# Reshaping a minibinder against a MerR family regulator

The target is a bacterial MerR family transcriptional regulator.

Target sequence: MKKKDYFTPKEISQITNVSTRTLHYYHEIKLLIPSLVTDNGYRYYSTQDIAKLQTILFLRQLNLSLENIQNYFDKTPSEKNKILEENVSQLVQKRDQLNQMINYLDHHLKNHKNEEINMDKFDDYDIQQQYDKEAEMKYGDTKYYQAFKEQRNTLNKTDKQRTDKEISHQFNQFFDEMNTFLENGHQANDEQVYQHIKELKDILRIQVPNADNEFLECMAHLYQSDERFAKNINKGRNNNLNQFIADAIQAYLQ

Starting binder sequence: SRRRRRRLRRFLKAYDIAMDLFRLLFGPAAASDDVEFSNVEQRIFLLLFAFAYEELEEEEEEEE

The predicted pose of the binder on its target:
């Protein structure tokens, strides 16, 4: 039996159920480049190209982005194995969650047929555990994730809630005071405004002990450019307050 | 200048790290552009950002 060395996009599509449009896209982004492209632009894929396509499709099944799949091929065998091991762990977790749902439904059909599904049983299915495990897999070895967890773990639940409320109050007080300056016609570089930015720095250092002027500059950029911050700052206040605070921070840093 | 571009890259990378961690800790809906940060969420994001920014700064110093 003769071994076929090259395949057309149509033949690959028949083998893999991947559309020819997808194959052309993978070529366009350089994720899968056919081993042979004729002068007329006809594409021919080798058996090695098929093996790579099978790997791409498998990694797509694991929900890796096309960017992460491109990066995967550039990694060492050890790095590739770590990525695959992490994905196996995620699949096992998903399987266990599905098994819990299957077992619940099977029990319900045997013992509570014609009754409504008891949503209290779905309390054991916690999507947040899945996200927590992903965070640990991605960032568990980083100093920033470890520092965040350490800071949160030094307080019991009640102390966390009280601390969050106290800090939220301090930010609201700061926003309200800055709003009063803005509404009264003060400029971002006024001396009274300058003194209030010093208070912001003190608030930040309660939570970020190493907060310095470079961090304060970063905050100015966040306040003026990130809509999530702007909406919170401006809620019930002047619609320009986020920009006024950013300008005040910039003036303070000069 | 080269220093200003380095600080911008660090800022953007720290922002991406902080946002990805925030999404994982509070769910994808909380990370949407359409959702305002409460004062507590703002604080947690700033904390994640600050820690990531500091580590990236340390890594840059080691590279000389």
């Amino acid at each position: 039996m003769k071994k076929k060395d090259y395949f057309t996009p149509k033949e690959i599509s028949q083998i893999t159920n991947v559309s020819t449009r997808t194959l052309h896209y993978y070529h366009e982004i350089k994720l899968l480049i056919p081993s042979l492209v004729t002068d007329n632009g006809y594409r021919y894929y080798s058996t090695q190209d098929i093996a790579k396509l099978q790997t791409i499709l498998f990694l797509r099944q694991l929900n890796l982005s096309l960017e992460n799949i491109q990066n995967y091929f550039d990694k060492t065998p050890s790095e590739k194995n770590k990525i695959l091991e992490e994905n196996v762990s995620q699949l096992v977790q998903k399987r266990d969650q599905l098994n819990q749902m299957i077992n619940y439904l099977d029990h319900h059909l045997k013992n509570h047929k014609n009754e409504e599904i008891n949503m209290d049983k779905f309390d054991d299915y916690d999507i947040q555990q899945q996200y927590d495990k992903e965070a640990e897999m991605k960032y568990g070895d980083t100093k920033y994730y470890q520092a965040f967890k350490e800071q949160r773990n030094t307080l019991n639940k009640t102390d966390k809630q009280r601390t969050d409320k106290e800090i939220s109050h301090q930010f609201n007080q700061f926003f309200d005071e800055m709003n009063t300056f803005l509404e009264n016609g003060h400029q971002a570089n006024d001396e009274q405004v300058y003194q209030h930015i010093k208070e912001l720095k003190d608030i930040l250092r309660i939570q970020v002990p190493n907060a310095d002027n470079e961090f304060l500059e970063c905050m100015a950029h966040l306040y003026q450019s990130d809509e999530r911050f702007a909406k919170n700052i401006n809620k019930g206040r002047n619609n320009n307050l986020n920009q006024f605070i950013a300008d005040a921070i910039q003036a303070y840093l000069q | 200048s080269r220093r200003r571009r380095r600080r911008l890259r660090r800022f953007l990378k720290a922002y991406d790290i902080a946002m990805d961690l925030f999404r994982l800790l509070f769910g994808p809906a909380a990370a949407s552009d359409d959702v305002e940060f409460s004062n507590v969420e703002q604080r947690i994001f700033l904390l994640l950002f600050a820690f990531a920014y500091e580590e990236l700064e340390e890594e840059e110093e080691e590279e000389e």

Every structure and effect on binding described here is a computed estimate, not a measurement.

## The first helix, the loop and their neighbors

Trial 1. The predicted affinity conferred by Leu12→Ala + Leu21→Arg + Ser32→Arg + Glu55→Gln falls far below that of the parent, meaning the best design so far (here the starting binder). The variant cannot be placed reliably, so only the old contacts offer clues. Leu21 rests against target Tyr139, Tyr144 and Tyr145, where burying a charge may be costly.

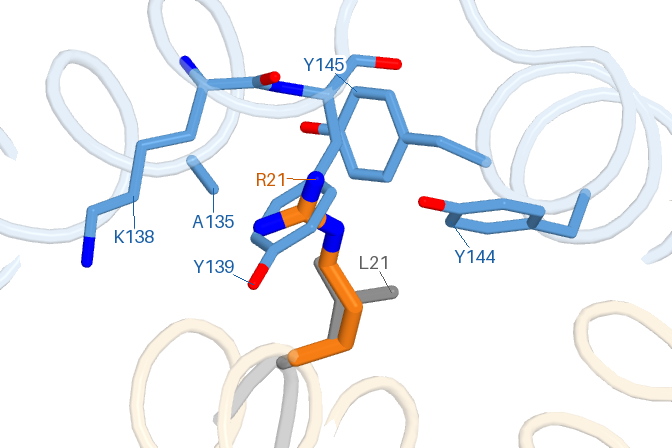
Leu21→Arg laid onto the parent's pose, with the old side chain gray, the new one orange and target residues, including Tyr139, Tyr144 and Tyr145, blue. Only one of the repeated predictions is pictured each time, with dashes for its possible hydrogen bonds; some don't hold up in repeat predictions, and the text doesn't count them.

Trial 2. It would seem that Tyr15→His + Arg23→Thr + Pro28→Phe leaves predicted affinity far lower, again without a dependable pose. In the parent, Tyr15 hydrogen-bonds to target Asp226 and Arg228, Arg23 pairs with target Glu134, and Pro28 touches target Tyr131. The shorter histidine and threonine may not reach those polar partners.

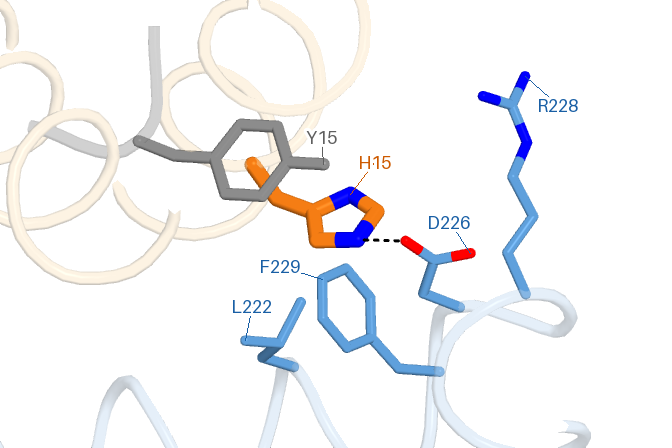
Tyr15→His beside target Leu222, Asp226 and Arg228.

Trial 3. Modeling suggests that Leu24→Lys + Glu36→Asp + Asn39→Leu greatly loosens binding, and the pose is uncertain. Asn39 hydrogen-bonds to target Ser168, Asn172 and Asn232, which a leucine side chain cannot do. Lysine also brings a charge to where Leu24 meets target Ala135 and Tyr139.

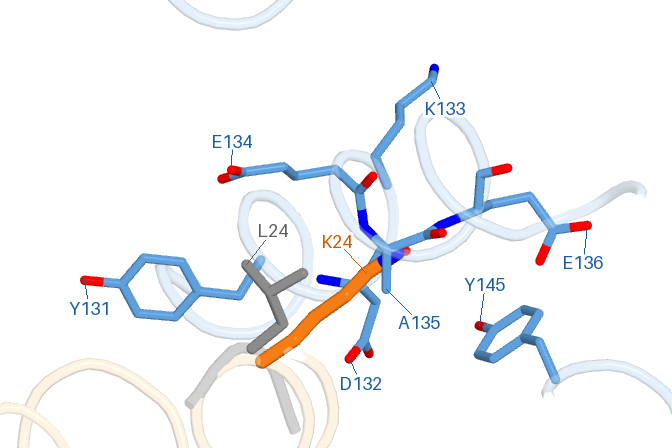
Leu24→Lys laid onto the parent's pose, near target Glu134 and Ala135.

Trial 4. The affinity computed for Leu21→Trp + Pro28→Met + Leu48→Tyr + Glu55→Met trails the parent's by a wide margin. No clear pose emerges. Both leucines lie against target aromatic rings, Leu48 on Phe148, so enlarging them together may crowd that surface.

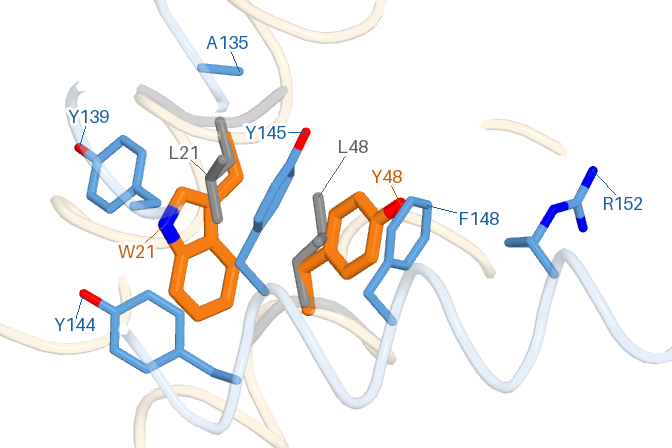
Leu21→Trp + Leu48→Tyr laid onto the parent's pose, near target Tyr144, Tyr145 and Phe148.

Trial 5. Arg23→Ser + Gln42→Met + Phe51→Ile appears to leave predicted affinity lower. It removes the arginine paired with target Glu134 and the ring lying on target Tyr144, Ala147 and Phe148. With the new pose unresolved, the cause stays open.

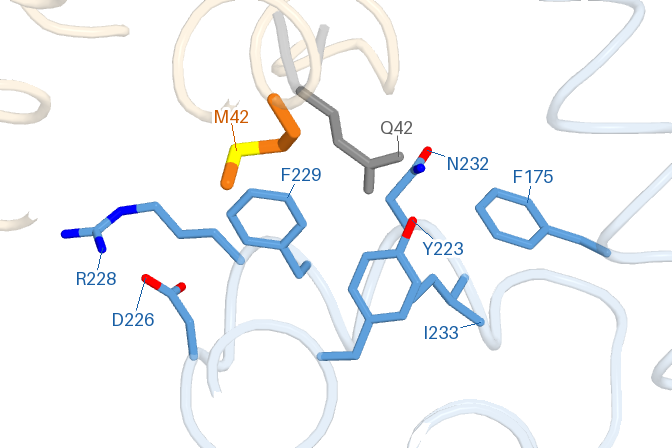
Gln42→Met laid onto the parent's pose, near target Phe175 and Phe229.

Trial 6. The model suggests that Leu24→Arg + Glu36→Trp loosens binding sharply, with no trustworthy placement. Tryptophan cannot keep the salt bridge from Glu36 to target Lys235, and binder position 24 again receives a charge. Either could matter, and the starting binder remains the parent.

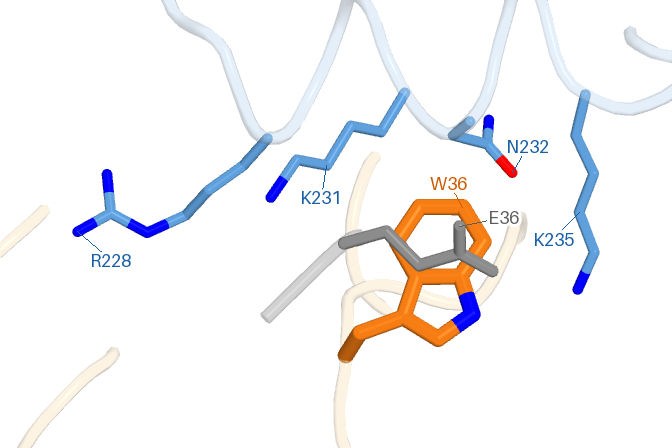
Glu36→Trp laid onto the parent's pose, near target Lys231 and Lys235.

## The second helix and the surfaces around it

Trial 7. The predicted affinity conferred by Gln42→Met + Glu58→Lys exceeds the parent's, and both substitutions are carried forward. Gln42 touches target Phe229, whereas Met42 also reaches target Phe175 and Asn232. A flexible, nonpolar chain plausibly suits this aromatic pocket. Lys58 gives up a salt bridge to target Lys143, making methionine the likelier contributor, although it is not isolated and does not rescue trial 5.

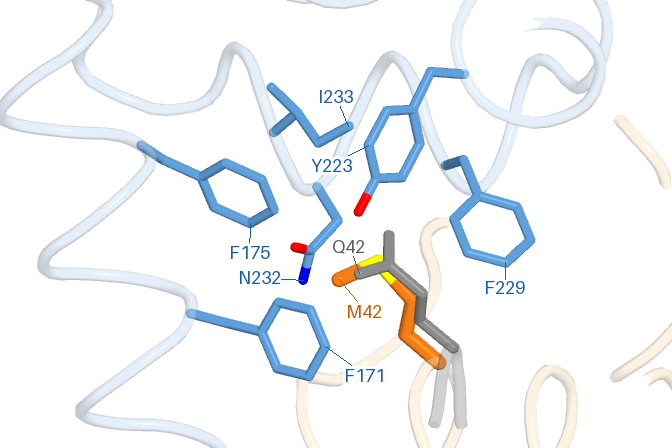
Gln42→Met among target Phe175, Phe229 and Asn232.

Trial 8. It would seem that Phe11→Tyr + Arg23→Ala + Leu25→Arg + Arg43→Phe leaves predicted affinity far higher, and this variant becomes the parent. Arg43 pairs with target Asp164 but sits near the like charge of target Arg152. Phe43 instead nestles against target Ile167, Phe171, Gln207 and Val208, probably a better match for a largely hydrophobic site. The pose shifts, Arg25 lies along target Phe148 and Arg152, Tyr11 keeps only target His221, and Ala23 contributes little contact.

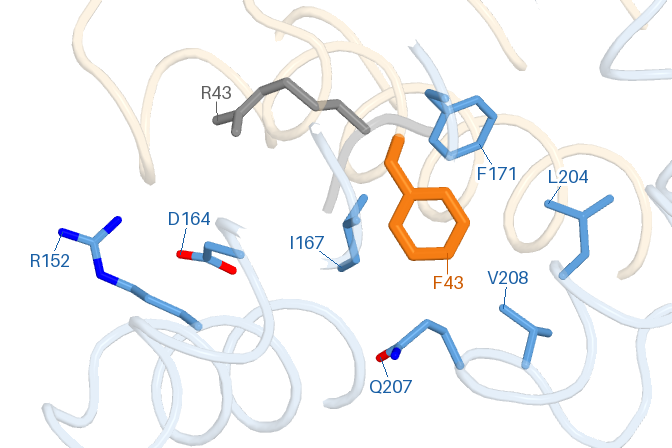
Arg43→Phe among target Arg152, Ile167, Phe171 and Val208.

Trial 9. The modeled complex suggests that Asp20→Ile + Ile44→Asn + Glu55→Tyr greatly loosens binding. Ile20 loses the aspartate's salt bridge to target Lys138 and hydrogen bond to target Tyr139. Tyr55 trades target Lys143 and Tyr144 for Tyr139, while Asn44 only grazes target Phe148. As the pose shifts, binder Ile17 and Leu21 leave target Tyr144, which may compound the loss.

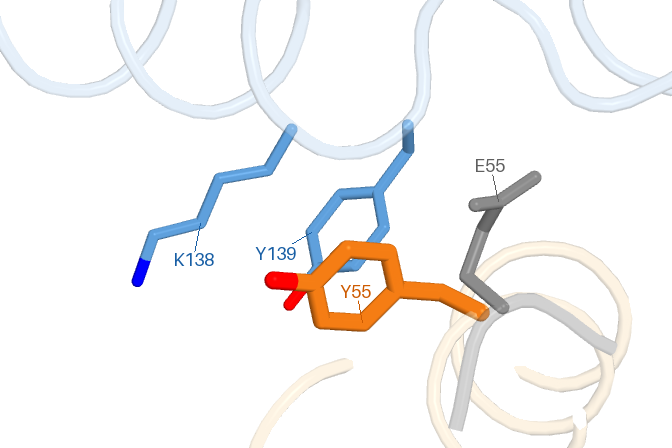
Glu55→Tyr near target Lys138 and Tyr139, with the parent laid onto the new pose.

Trial 10. The affinity expected from Tyr11→Phe + Ala23→Arg + Arg25→Leu trails the parent's. This undoes trial 8 except for Phe43, so the three reverted residues evidently have value as a group. The drop is milder than that earlier gain, hinting that Phe43 helps too. Leu25 loses target Arg152, but Phe11 regains target Cys218 and Leu222, and salt bridges form with target Glu214, so the contacts explain little.

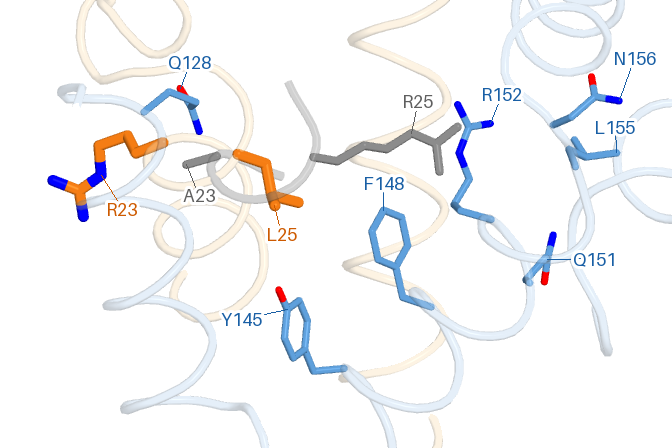
Arg25→Leu + Ala23→Arg with target Gln128, Phe148 and Arg152.

Trial 11. Arg25→Leu + Asp33→Gln + Met42→Glu + Phe51→Trp seems to leave computed affinity lower. Glu42 hydrogen-bonds to target Asn232 but loses methionine's contacts with target Tyr223 and Ile233, and its charge is probably unwelcome in that pocket. Trp51, despite its size, makes no lasting contact.

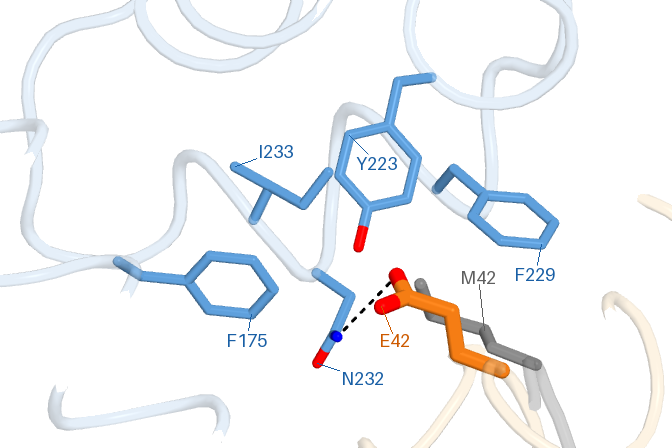
Met42→Glu among target Tyr223, Phe229, Asn232 and Ile233.

## The loop and the target's aromatic stretch

Trial 12. The modeled complex suggests that Leu12→Ala + Asp33→Pro + Phe51→Ser tightens binding, and all three join the parent. The contacts give no clear reason: Ser51 loses the packing against target Tyr144 and Ala147, and binder position 12 stays off the target. Proline may stiffen the loop, where the backbone of Ala30 gains a hydrogen bond to target Arg228.

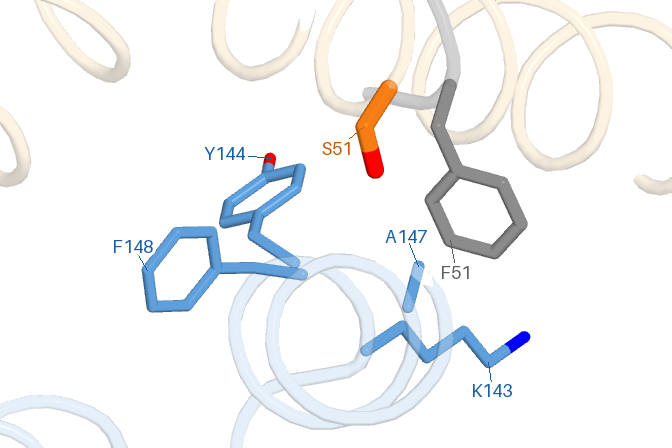
Phe51→Ser beside target Tyr144, Ala147 and Phe148.

Trial 13. The predicted affinity conferred by Tyr11→Phe + Leu21→Phe + Leu48→Gly + Glu54→Lys roughly equals that of the parent, which stays. Phe21 extends from target Tyr139 to Tyr144, Tyr145 and Phe148, and Lys54 pairs with target Asp212. Glycine tends to destabilize helices and may cancel these additions.

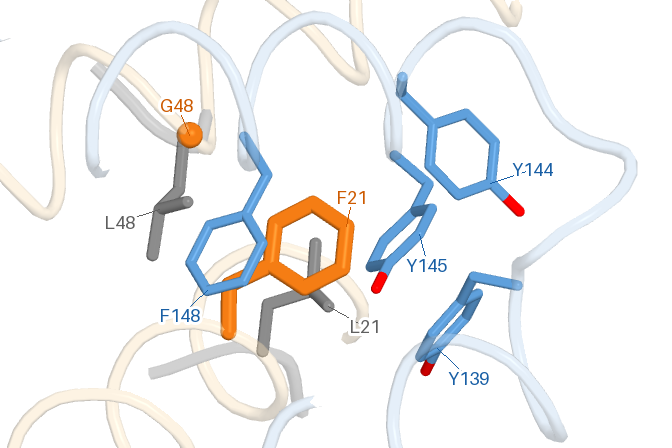
Leu21→Phe + Leu48→Gly with target Tyr139, Tyr144, Tyr145 and Phe148.

Trial 14. It would seem that Asp20→Asn + Phe26→Ile leaves predicted affinity about where it was, and neither is kept. In this parent, Asp20 no longer holds the target and Phe26 merely brushes target Tyr131. Their replacements find no stable partner, so little appears to be at stake.

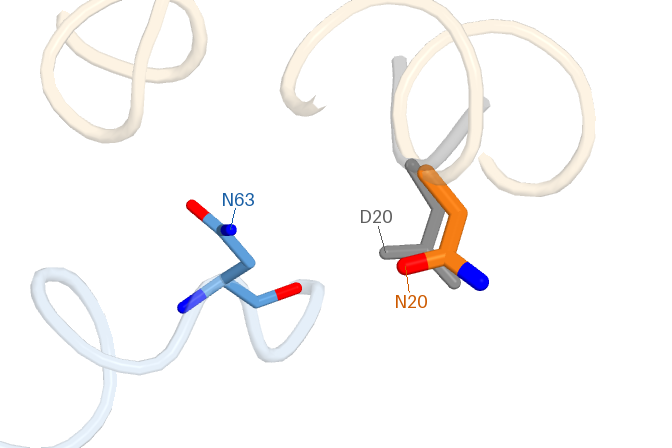
Asp20→Asn with target Asn63, the parent laid onto the new pose.

Trial 15. The modeled complex suggests that Ser32→Arg + Ile44→Tyr + Leu48→Phe tightens binding, giving a new parent. Ile44 and Leu48 have no persistent contact at this stage, and larger rings seem to close the gap. Tyr44 meets target Phe148 and hydrogen-bonds to target Arg152, while Phe48 reaches target Tyr145. Arg32 also bonds to target Arg228 through its backbone, so the credit cannot be divided.

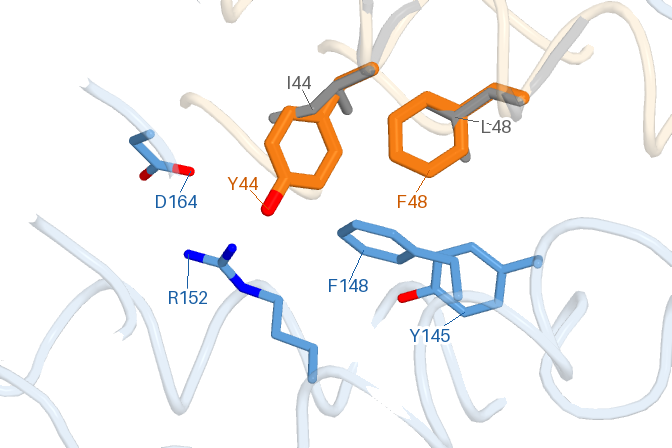
Ile44→Tyr + Leu48→Phe with target Tyr145, Phe148 and Arg152, the parent laid onto the new pose.

Trial 16. The affinity computed for Ala29→Glu + Glu55→Gln about matches the parent's, and the pair is not retained. Binder position 29 stays clear of the target and position 55 only skims target Thr142, before and after, which fits the neutral result.

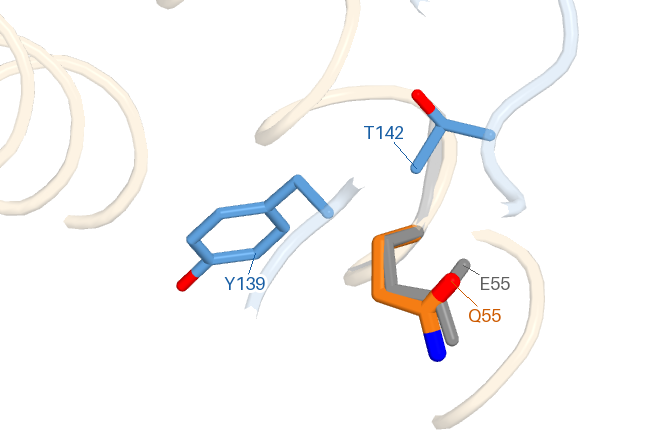
Glu55→Gln near target Tyr139 and Thr142, the parent laid onto the new pose.

## The interface as a whole

The best design comes from trial 15 and combines the substitutions of trials 7, 8, 12 and 15. It is predicted to bind far better than the start, with a confidently modeled interface.

Final binder sequence: SRRRRRRLRRYAKAYDIAMDLFALRFGPAAARPDVEFSNVEMFYFLLFFASAYEELEKEEEEEE

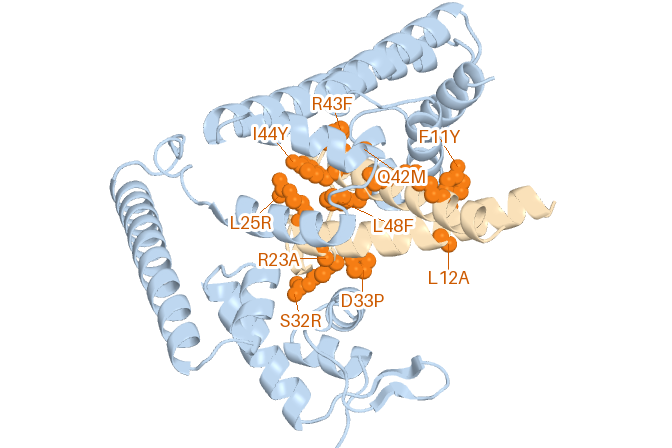
The final complex, with the target pale blue, the binder pale orange and side chains that differ from the start as orange spheres.

The predictions favor a hydrophobic face on the binder's second helix. That means a flexible nonpolar chain at position 42, against target Tyr223, Phe229 and Ile233, and an aromatic ring at 43, against target Ile167, Phe171 and Val208. Rings at 44 and 48 cover target Phe148 and Tyr145, and a small residue suffices at 51. The unchanged binder residues Phe45, Leu46, Leu47, Phe49 and Ala50 complete the face around target Phe215, Cys218 and Leu222.

Around this core, the favored designs keep polar anchors: Tyr15 to target Asp226, Asn39 to target Asn172 and Asn232, Glu36 to target Lys235, and the loop backbone to target Arg228. The predictions argue against replacing those side chains, against positive charge at binder positions 21 and 24, and against charge at 42 or 43. Because the substitutions come in groups, each single-position preference remains an inference.